Interviewer: The target is an ErfK/YbiS/YcfS/YnhG family protein from Actinomycetes: MQARLKQIGWFSGEVTSFYGTRTTTAISGFQRKRGFPVTGVADQRTYDRLLSMTRPPTQDELNNVTPQPPATSPGTAKWDADPRCLTGRVICISKTTRSLTWVIDGTAQYSMDVRFGSEAEPTREGVFSITWKKVDVISNLYGSAMPYSMFFSGGQAIHYSADFAANGYNGSSHGCVNVRNMTLLKQLYNTAPVGTKVVVHW

The starting nanobody, numbered sequentially along its chain, is: EVQLVESGGGLVQPGRSLTLSCAASGFTVSNVLMGWYRQAPGKQRELVAAIIDDDPQYADSVKGRFTISRDNAKNSIYLQMNSLRPEDTALYYCAAALELSTGEWYWGQGTQVTVSS

Predicted starting complex, target first:
Amino acid sequence: MQARLKQIGWFSGEVTSFYGTRTTTAISGFQRKRGFPVTGVADQRTYDRLLSMTRPPTQDELNNVTPQPPATSPGTAKWDADPRCLTGRVICISKTTRSLTWVIDGTAQYSMDVRFGSEAEPTREGVFSITWKKVDVISNLYGSAMPYSMFFSGGQAIHYSADFAANGYNGSSHGCVNVRNMTLLKQLYNTAPVGTKVVVHW
Amino acid sequence: EVQLVESGGGLVQPGRSLTLSCAASGFTVSNVLMGWYRQAPGKQRELVAAIIDDDPQYADSVKGRFTISRDNAKNSIYLQMNSLRPEDTALYYCAAALELSTGEWYWGQGTQVTVSS
């Protein structure tokens, strides 16, 4: 239960066999988002929905082990074309491939790995524009650094995350698009002006 | 309740100027990411300008002609639009994102700007 809730961002503690307040709070939040009765108890409907939205936990997830980042080449991450990415200069972000690709007139220039918000605090999908950029941003809600921020959807930004670099996909953002390749992010930051189209898709 | 109320739109001749205002209530504009968007008929809403912490930034199409500013005492932001062109004709929206990382845009109802001879 806890490991599956953690996969989708409703549970944030260490996975244990203990069913406590953190677990009850996580279940209540998950139920609220589904429009279920908010009981904090994993009834059959809650359990079935959670199973359908998650995979069986890995041994690492059950043991709270941080996986090594995948060995991927910068600029060679998977790219999946979305029709909205085929014209002009576009930052194309795929939740399916977990990649950000810089695209010019339908031709991919480079790609980088990205991490998203959880199901509890999801990265918004759609067509956006870069609204505001700064190298050294501090989150006003969390007090955390957001290096090389490019805001695109309200308070959600593309930015470097040391947590993503260290923990990979064993974690999530609070809705921002986390990048772990600082070199490619700096290149993108210096290339993409305010107003650049951003597409977040599946 | 968060509210954003735009004003100052109208009909103007090309080359003239307008100042748009956005009065905010339900929050304080200081340290909040705020901006102006516009939407022409049949087109997608597009960014015009945004500001946080006295750092204004602009879409390329309006750089050098438009200025965004904030007045904390009046809890408002402004858009000074100079050297207006027919392609600036649009419904102009004020927007605010109260929380970085998670916050959605809050939107005003918009104010119409029409640039025509």
């Amino acid at each position: 239960m806890q490991a599956r809730l953690k996969q989708i961002g409703w549970f944030s503690g260490e996975v244990t066999s203990f069913y406590g307040t953190r677990t009850t709070t996580a279940i209540s939040g998950f139920q609220r988002k589904r429009g279920f009765p908010v009981t904090g108890v994993a009834d059959q409907r809650t359990y079935d929905r959670l199973l359908s939205m998650t995979r069986p936990p890995t041994q690492d997830e059950l043991n709270n082990v941080t996986p090594q980042p995948p060995a991927t080449s910068p600029g060679t991450a998977k790219w999946d074309a979305d029709p909205r990415c085929l014209t002009g200069r576009v930052i194309c972000i795929s939740k399916t491939t977990r990649s950000l690709t810089w695209v010019i007139d339908g031709t991919a220039q480079y790609s980088m790995d990205v991490r998203f918000g959880s199901e509890a605090e999801p990265t918004r999908e759609g067509v956006f524009s870069i609204t505001w950029k700064k190298v050294d941003v501090i989150s006003n809600l969390y007090g955390s650094a957001m290096p090389y921020s490019m805001f695109f959807s309200g308070g959600q930004a593309i930015h470097y995350s040391a947590d993503f670099a260290a923990n990979g996909y064993n974690g999530s953002s609070h809705g921002c698009v986390n990048v772990r390749n600082m070199t490619l992010l700096k290149q993108l930051y210096n290339t993409a002006p305010v107003g650049t189209k951003v597409v977040v898709h599946w | 309740e968060v509210q954003l109320v735009e004003s100052g739109g109208g009909l103007v001749q090309p080359g003239r100027s307008l100042t748009l205002s956005c009065a905010a209530s339900g929050f304080t504009v200081s340290n909040v990411l705020m901006g102006w968007y516009r939407q022409a008929p049949g087109k997608q809403r597009e960014l015009v300008a945004a500001i946080i912490d006295d750092d204004p930034q602009y879409a390329d199409s309006v750089k050098g002609r438009f200025t965004i500013s904030r007045d904390n005492a009046k809890n408002s932001i402004y858009l000074q639009m100079n050297s207006l062109r027919p392609e600036d004709t649009a419904l102009y929206y004020c927007a605010a994102a109260l929380e970085l990382s998670t916050g959605e845009w809050y939107w005003g109802q918009g104010t119409q700007v029409t640039v025509s001879s």

Designer: Every structure and effect here is a computed prediction, not a measurement.

Interviewer: Does giving the binder methionine in place of Ile51 and tyrosine in place of Gln57 weaken the interaction?

Designer: Yes, it is predicted to weaken greatly, so the starting design remains the parent sequence. Ile51 only grazes the target's Trp132, but Gln57 rests against the target's Trp132 and Lys133 and hydrogen-bonds to the latter's backbone. The variant cannot be placed reliably, so its contacts are unknown, and neither swap can be blamed alone.

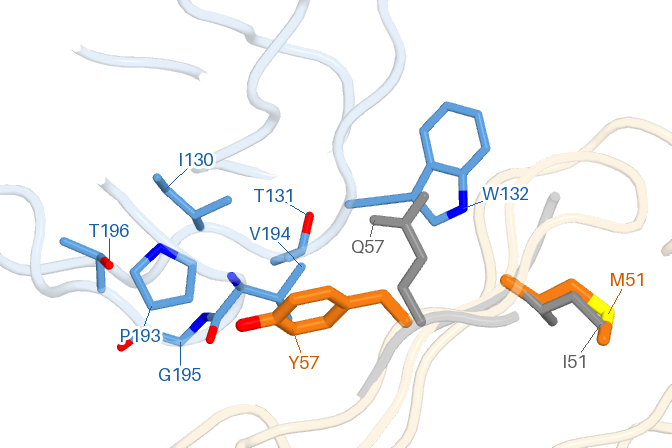
Tyrosine in place of Gln57 and methionine in place of Ile51, overlaid on the parent's pose, with old side chains gray, new ones orange and target residues, including Trp132 and Val194, blue. Throughout, dashed lines are the polar contacts of just the one model drawn; the discussion ignores those that don't recur across predictions.

Interviewer: Is tyrosine in place of Ile52 a gain or a loss for binding?

Designer: A predicted gain, and it enters the parent sequence. Both side chains at this CDR2 position lie against the target's Trp132. The partner is unchanged, but an aromatic ring may cover the flat indole better than branched isoleucine does.

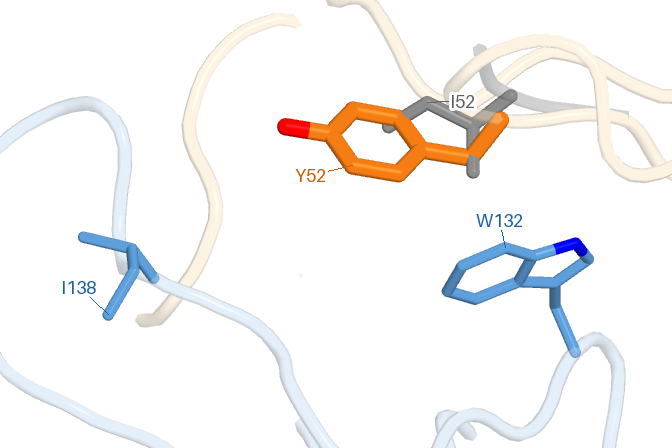
Tyrosine in place of Ile52, with the target's Trp132 and Ile138.

Interviewer: What is the expected affinity change with glycine in place of Ser101 and serine in place of Thr102?

Designer: None to speak of, so the parent sequence stays. In CDR3, Gly101 keeps the backbone hydrogen bond to the target's Gly155 but loses serine's contact with Tyr142. Ser102 exchanges threonine's packing against the target's Tyr142 and His174 for a hydrogen bond to Tyr142. That bond may offset the lost packing.

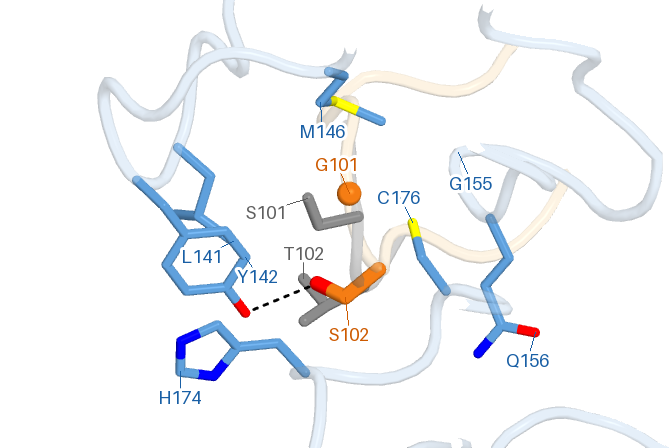
Glycine in place of Ser101 and serine in place of Thr102, with the target's Tyr142, Gly155 and His174.

Interviewer: Rate those same two swaps together with aspartate in place of Glu104.

Designer: Beneficial, by the prediction, and all three are carried forward. Glu104 only brushes the target's Arg124 and Gly154, whereas Asp104 settles against Arg124 and forms a salt bridge. Gly101 keeps its backbone bond, and Ser102 now lies against the target's Tyr142 and His174. Since that pair is neutral alone, aspartate makes the difference here, perhaps because its shorter side chain positions the charge better.

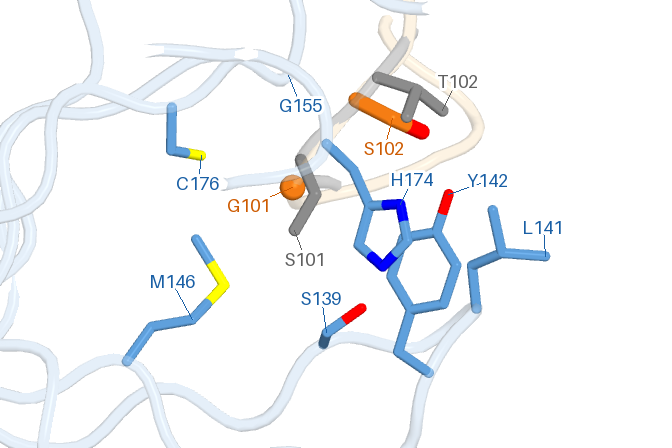
Serine in place of Thr102 and glycine in place of Ser101, with the target's Tyr142, Met146 and His174.

Interviewer: With asparagine in place of Ser102, is the binder a weaker or stronger partner?

Designer: Neither, as modelled, so serine stays. Asn102 keeps the packing against the target's Tyr142 and His174 and adds hydrogen bonds to its Gln156 and the His174 backbone. The binder's Leu47 also reaches the target's Val194. The new bonds may merely repay the cost of taking polar groups out of water.

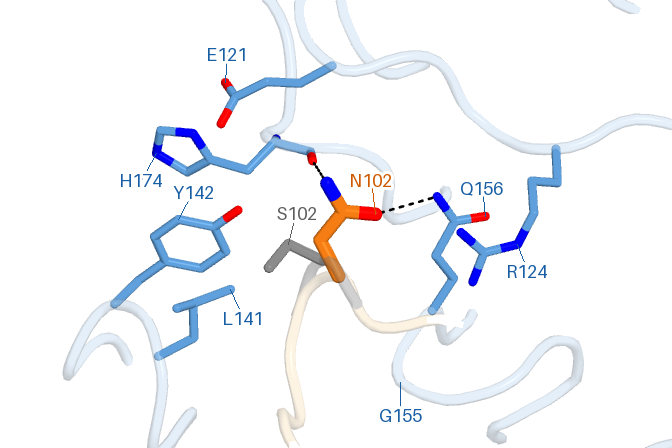
Asparagine in place of Ser102, with the target's Tyr142, Gln156 and His174.

Interviewer: Is methionine in place of Ala59, with histidine in place of Glu99, harmful or helpful?

Designer: Helpful, the prediction says, and both join the parent sequence. In CDR2, Ala59 hardly reaches the target's Val194, while the longer, nonpolar methionine lies against Val194 and Gly195. In CDR3, His99 touches the target's Leu141, as glutamate does. Added packing or removing a charge beside leucine could help, but the swaps are not separated. The binder's Ser102 also loses contact with the target's His174.

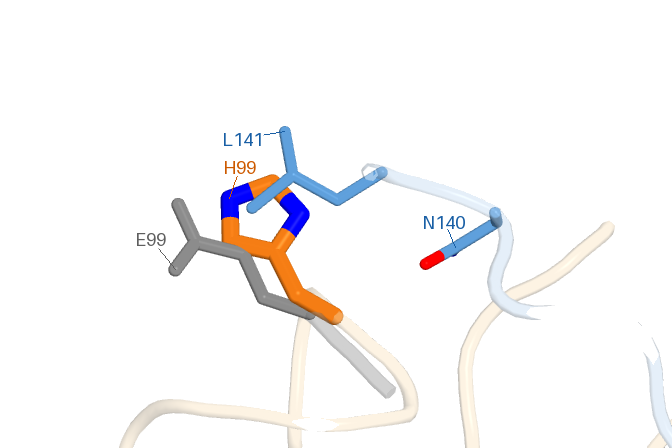
Histidine in place of Glu99, with the target's Asn140 and Leu141.

Interviewer: Do tyrosine in place of Gln57, tryptophan in place of Tyr58 and leucine in place of Gly103 weaken the interaction?

Designer: Yes, the computed interaction weakens, and none is kept. Tyr57 gives up the target's Trp132 and Lys133, engaging Val194 and Gly195, while Trp58 loses tyrosine's faint touch on Val194. Leu103 reaches the target's Glu121 and Pro122 but loses glycine's backbone bond to Gly155. The binder's Ala50 and Asp55 also lose interactions with the target's Trp132, so the added bulk may shift the fit.

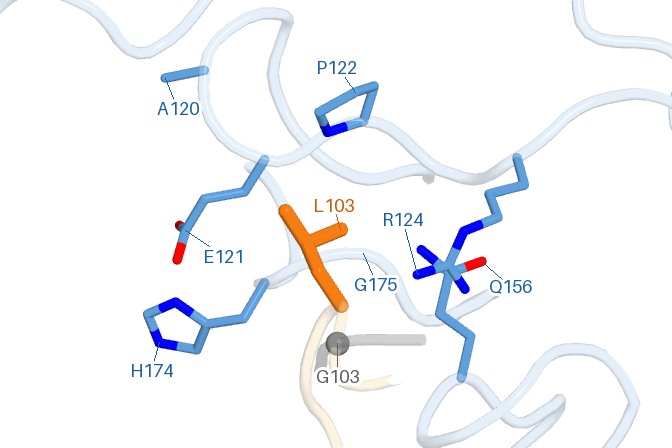
Leucine in place of Gly103, with the target's Glu121, Pro122 and Arg124.

Interviewer: Is proline in place of Asp55, with aspartate in place of Ser102, a gain or a loss?

Designer: A large predicted loss, so the parent sequence stands. Asp55 touches the target's Trp132 and bonds to it through the backbone. Proline, which is rigid and has no amide hydrogen, makes no lasting contact. Asp102 keeps serine's contacts and adds a hydrogen bond to the target's Tyr142, but sits near its similarly negative Glu121. Either swap could be costly.

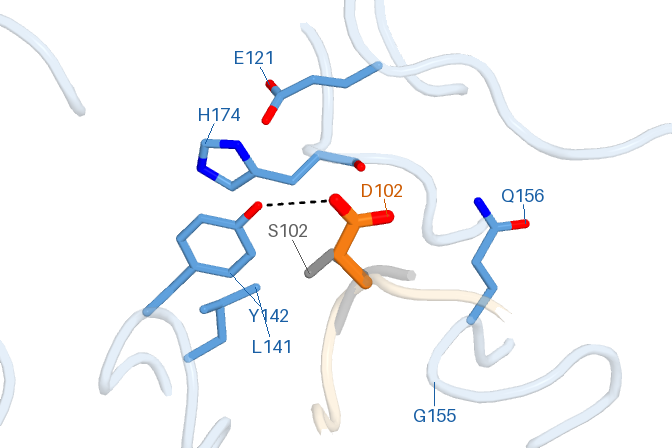
Aspartate in place of Ser102, with the target's Glu121 and Tyr142.

Interviewer: What affinity change is expected from aspartate in place of Gln57, isoleucine in place of Gly101 and asparagine in place of Asp104?

Designer: A large predicted decrease, and the variant is dropped. Asp57 keeps the bond to the target's Lys133 backbone but stops packing against that residue. Neutral Asn104 loses the salt bridge to the target's Arg124. Ile101 adds packing, including against the target's Tyr142, Met146 and His174, yet the binder's neighbouring Ser102 loses its contacts. Those losses plausibly outweigh the filled space.

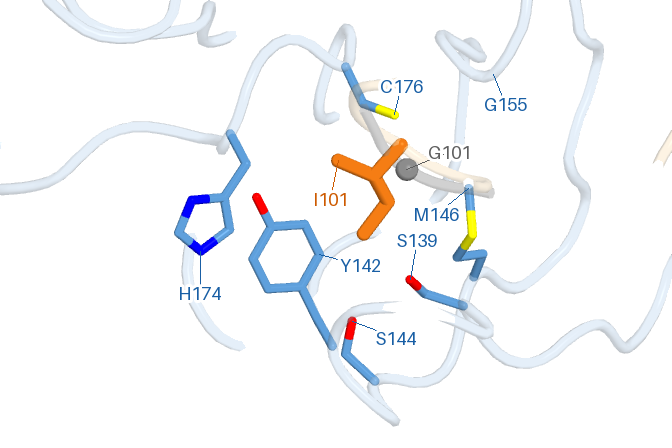
Isoleucine in place of Gly101, with the target's Tyr142, Met146, His174 and Cys176.

Interviewer: Rate glutamate in place of His99 with threonine in place of Ser102.

Designer: Harmful, as computed, so neither is kept. Glu99 still touches the target's Leu141. Thr102 stays against the target's Tyr142 and trades the backbone bond with Gly155 for packing and a hydrogen bond at His174. The contacts do not clearly explain the decline.

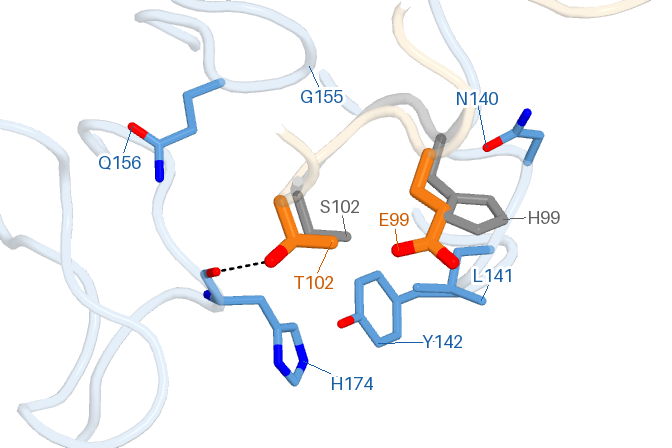
Threonine in place of Ser102 and glutamate in place of His99, with the target's Leu141, Tyr142 and His174.

Interviewer: Do tyrosine in place of Gln57, valine in place of Tyr58 and arginine in place of Ser102 make a weaker or stronger partner?

Designer: Much weaker in the prediction, so the parent sequence holds. Tyr57 loses glutamine's packing and hydrogen bond at the target's Lys133, Val58 makes no stable contact, and the binder's Ala50 comes off the target's Trp132. New salt bridges, from Arg102 to the target's Glu121 and from the binder's Asp53 to the target's Lys134, apparently cannot compensate.

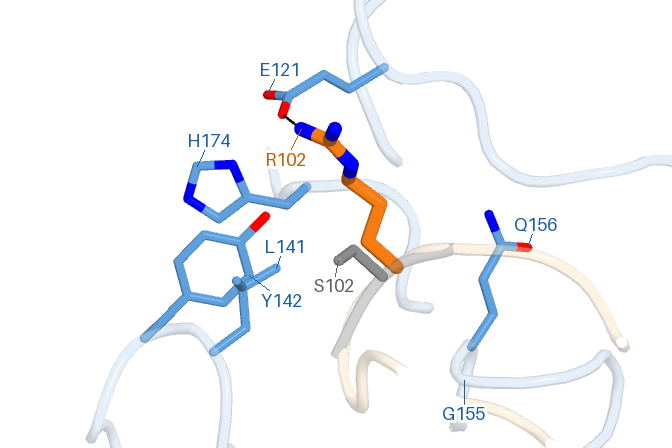
Arginine in place of Ser102, with the target's Glu121, Leu141 and Gly155.

Interviewer: Are aspartate in place of Leu33, alanine in place of Tyr52 and valine in place of Ala97 harmful or helpful?

Designer: Very harmful, as modelled, and all are discarded. In the parent, Leu33 of CDR1 lies against the target's Trp132 and Phe151, Tyr52 against its Trp132, and Ala97 against its Gly154. The variant has no dependable placement, but putting a charge beside aromatic residues while removing a ring probably undermines hydrophobic packing.

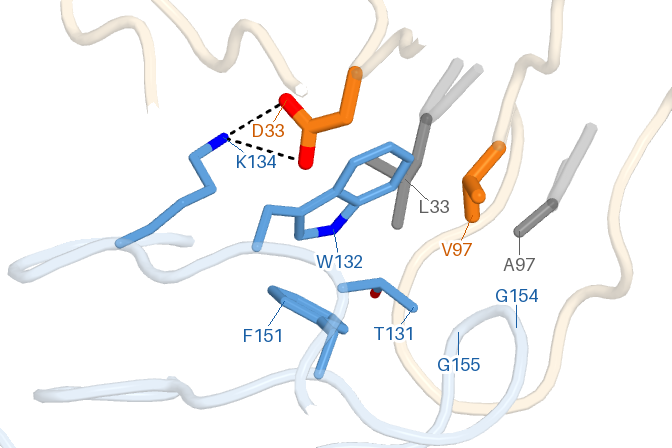
Aspartate in place of Leu33 and valine in place of Ala97, with the target's Trp132, Phe151 and Gly154.

Interviewer: Do asparagine in place of Ala97 and threonine in place of Leu100 weaken the interaction?

Designer: Yes, predicted binding falls sharply, and the parent sequence is unchanged. Asn97 stays against the target's Gly154 and adds a hydrogen bond to its Gly155 backbone. Thr100 gains bonds to the target's Asn140 and still touches Phe151, but loses leucine's contact with Val137. Polar bonds seem a poor substitute for nonpolar packing here.

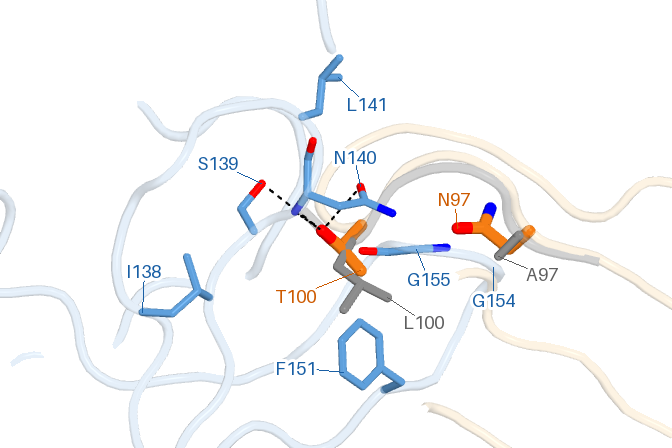
Threonine in place of Leu100 and asparagine in place of Ala97, with the target's Asn140, Phe151 and Gly155.

Interviewer: Is isoleucine in place of Tyr52, with glutamate in place of Asp104, a gain or a loss?

Designer: A large computed loss, so neither is adopted. Ile52 still meets the target's Trp132, though without a ring, and Glu104 loses the salt bridge, only skimming the target's Arg124. This agrees with the earlier gains from the opposite swaps.

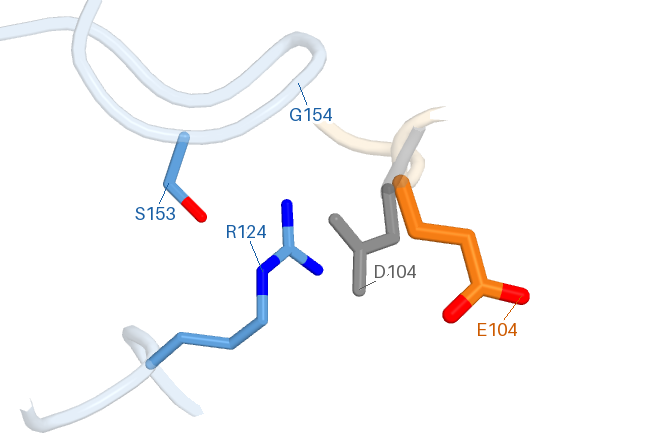
Glutamate in place of Asp104, with the target's Arg124 and Gly154.

Interviewer: What is the expected affinity change with tryptophan in place of both Tyr52 and Gln57?

Designer: A steep predicted decrease, and the parent sequence stays. Both original residues lie against the target's Trp132, and Gln57 also engages its Lys133 and Val194. Two indoles may crowd this patch, but without a trustworthy model of the complex that is a guess.

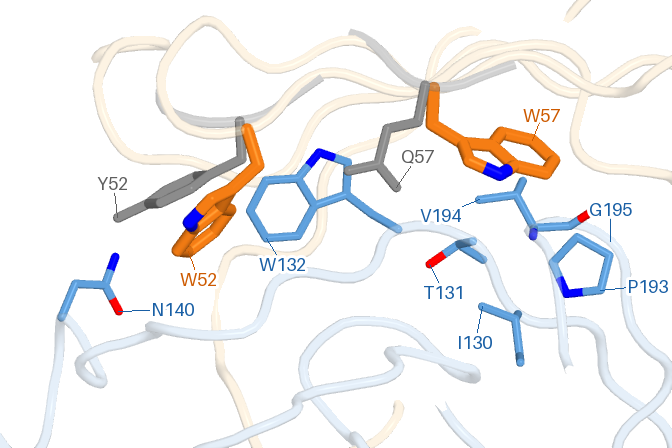
Tryptophan in place of both Gln57 and Tyr52, overlaid on the parent's pose, with the target's Trp132 and Val194.

Interviewer: Which design is best overall?

Designer: The one carrying Tyr52, Met59, His99, Gly101, Ser102 and Asp104. Its interface is confidently modelled, and it is predicted to bind far better than the start: EVQLVESGGGLVQPGRSLTLSCAASGFTVSNVLMGWYRQAPGKQRELVAAIYDDDPQYMDSVKGRFTISRDNAKNSIYLQMNSLRPEDTALYYCAAALHLGSGDWYWGQGTQVTVSS

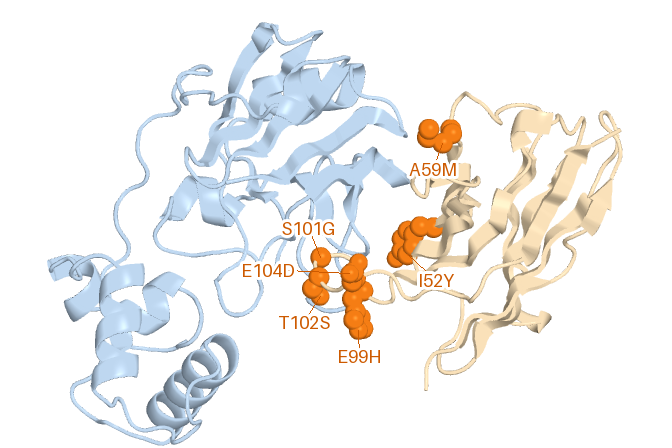
The whole final complex, with the target pale blue, the binder pale orange and side chains that differ from the start as orange spheres.

Interviewer: What does this target want from a binder?

Designer: The predictions favor nonpolar and aromatic cover for the target's Trp132, Val137 and Phe151, supplied by the binder's Leu33, Ala50, Tyr52 and Leu100, with hydrogen bonds from Asp55 and Gln57 alongside. In CDR3, they favor small residues at 101 to 103, whose backbones bond to the target's Gly155, and aspartate at 104 to pair with its Arg124. The binder's Tyr52 and Asp104 have the clearest individual support, while Met59 and His99 help as a pair.

They disfavor polar residues at binder positions 33 and 100, proline at 55, bulk at 101 or 103, charge at 102 and replacing Gln57, though each warning comes from combined swaps. Extra contacts do not reliably improve predicted binding, especially when existing ones are lost.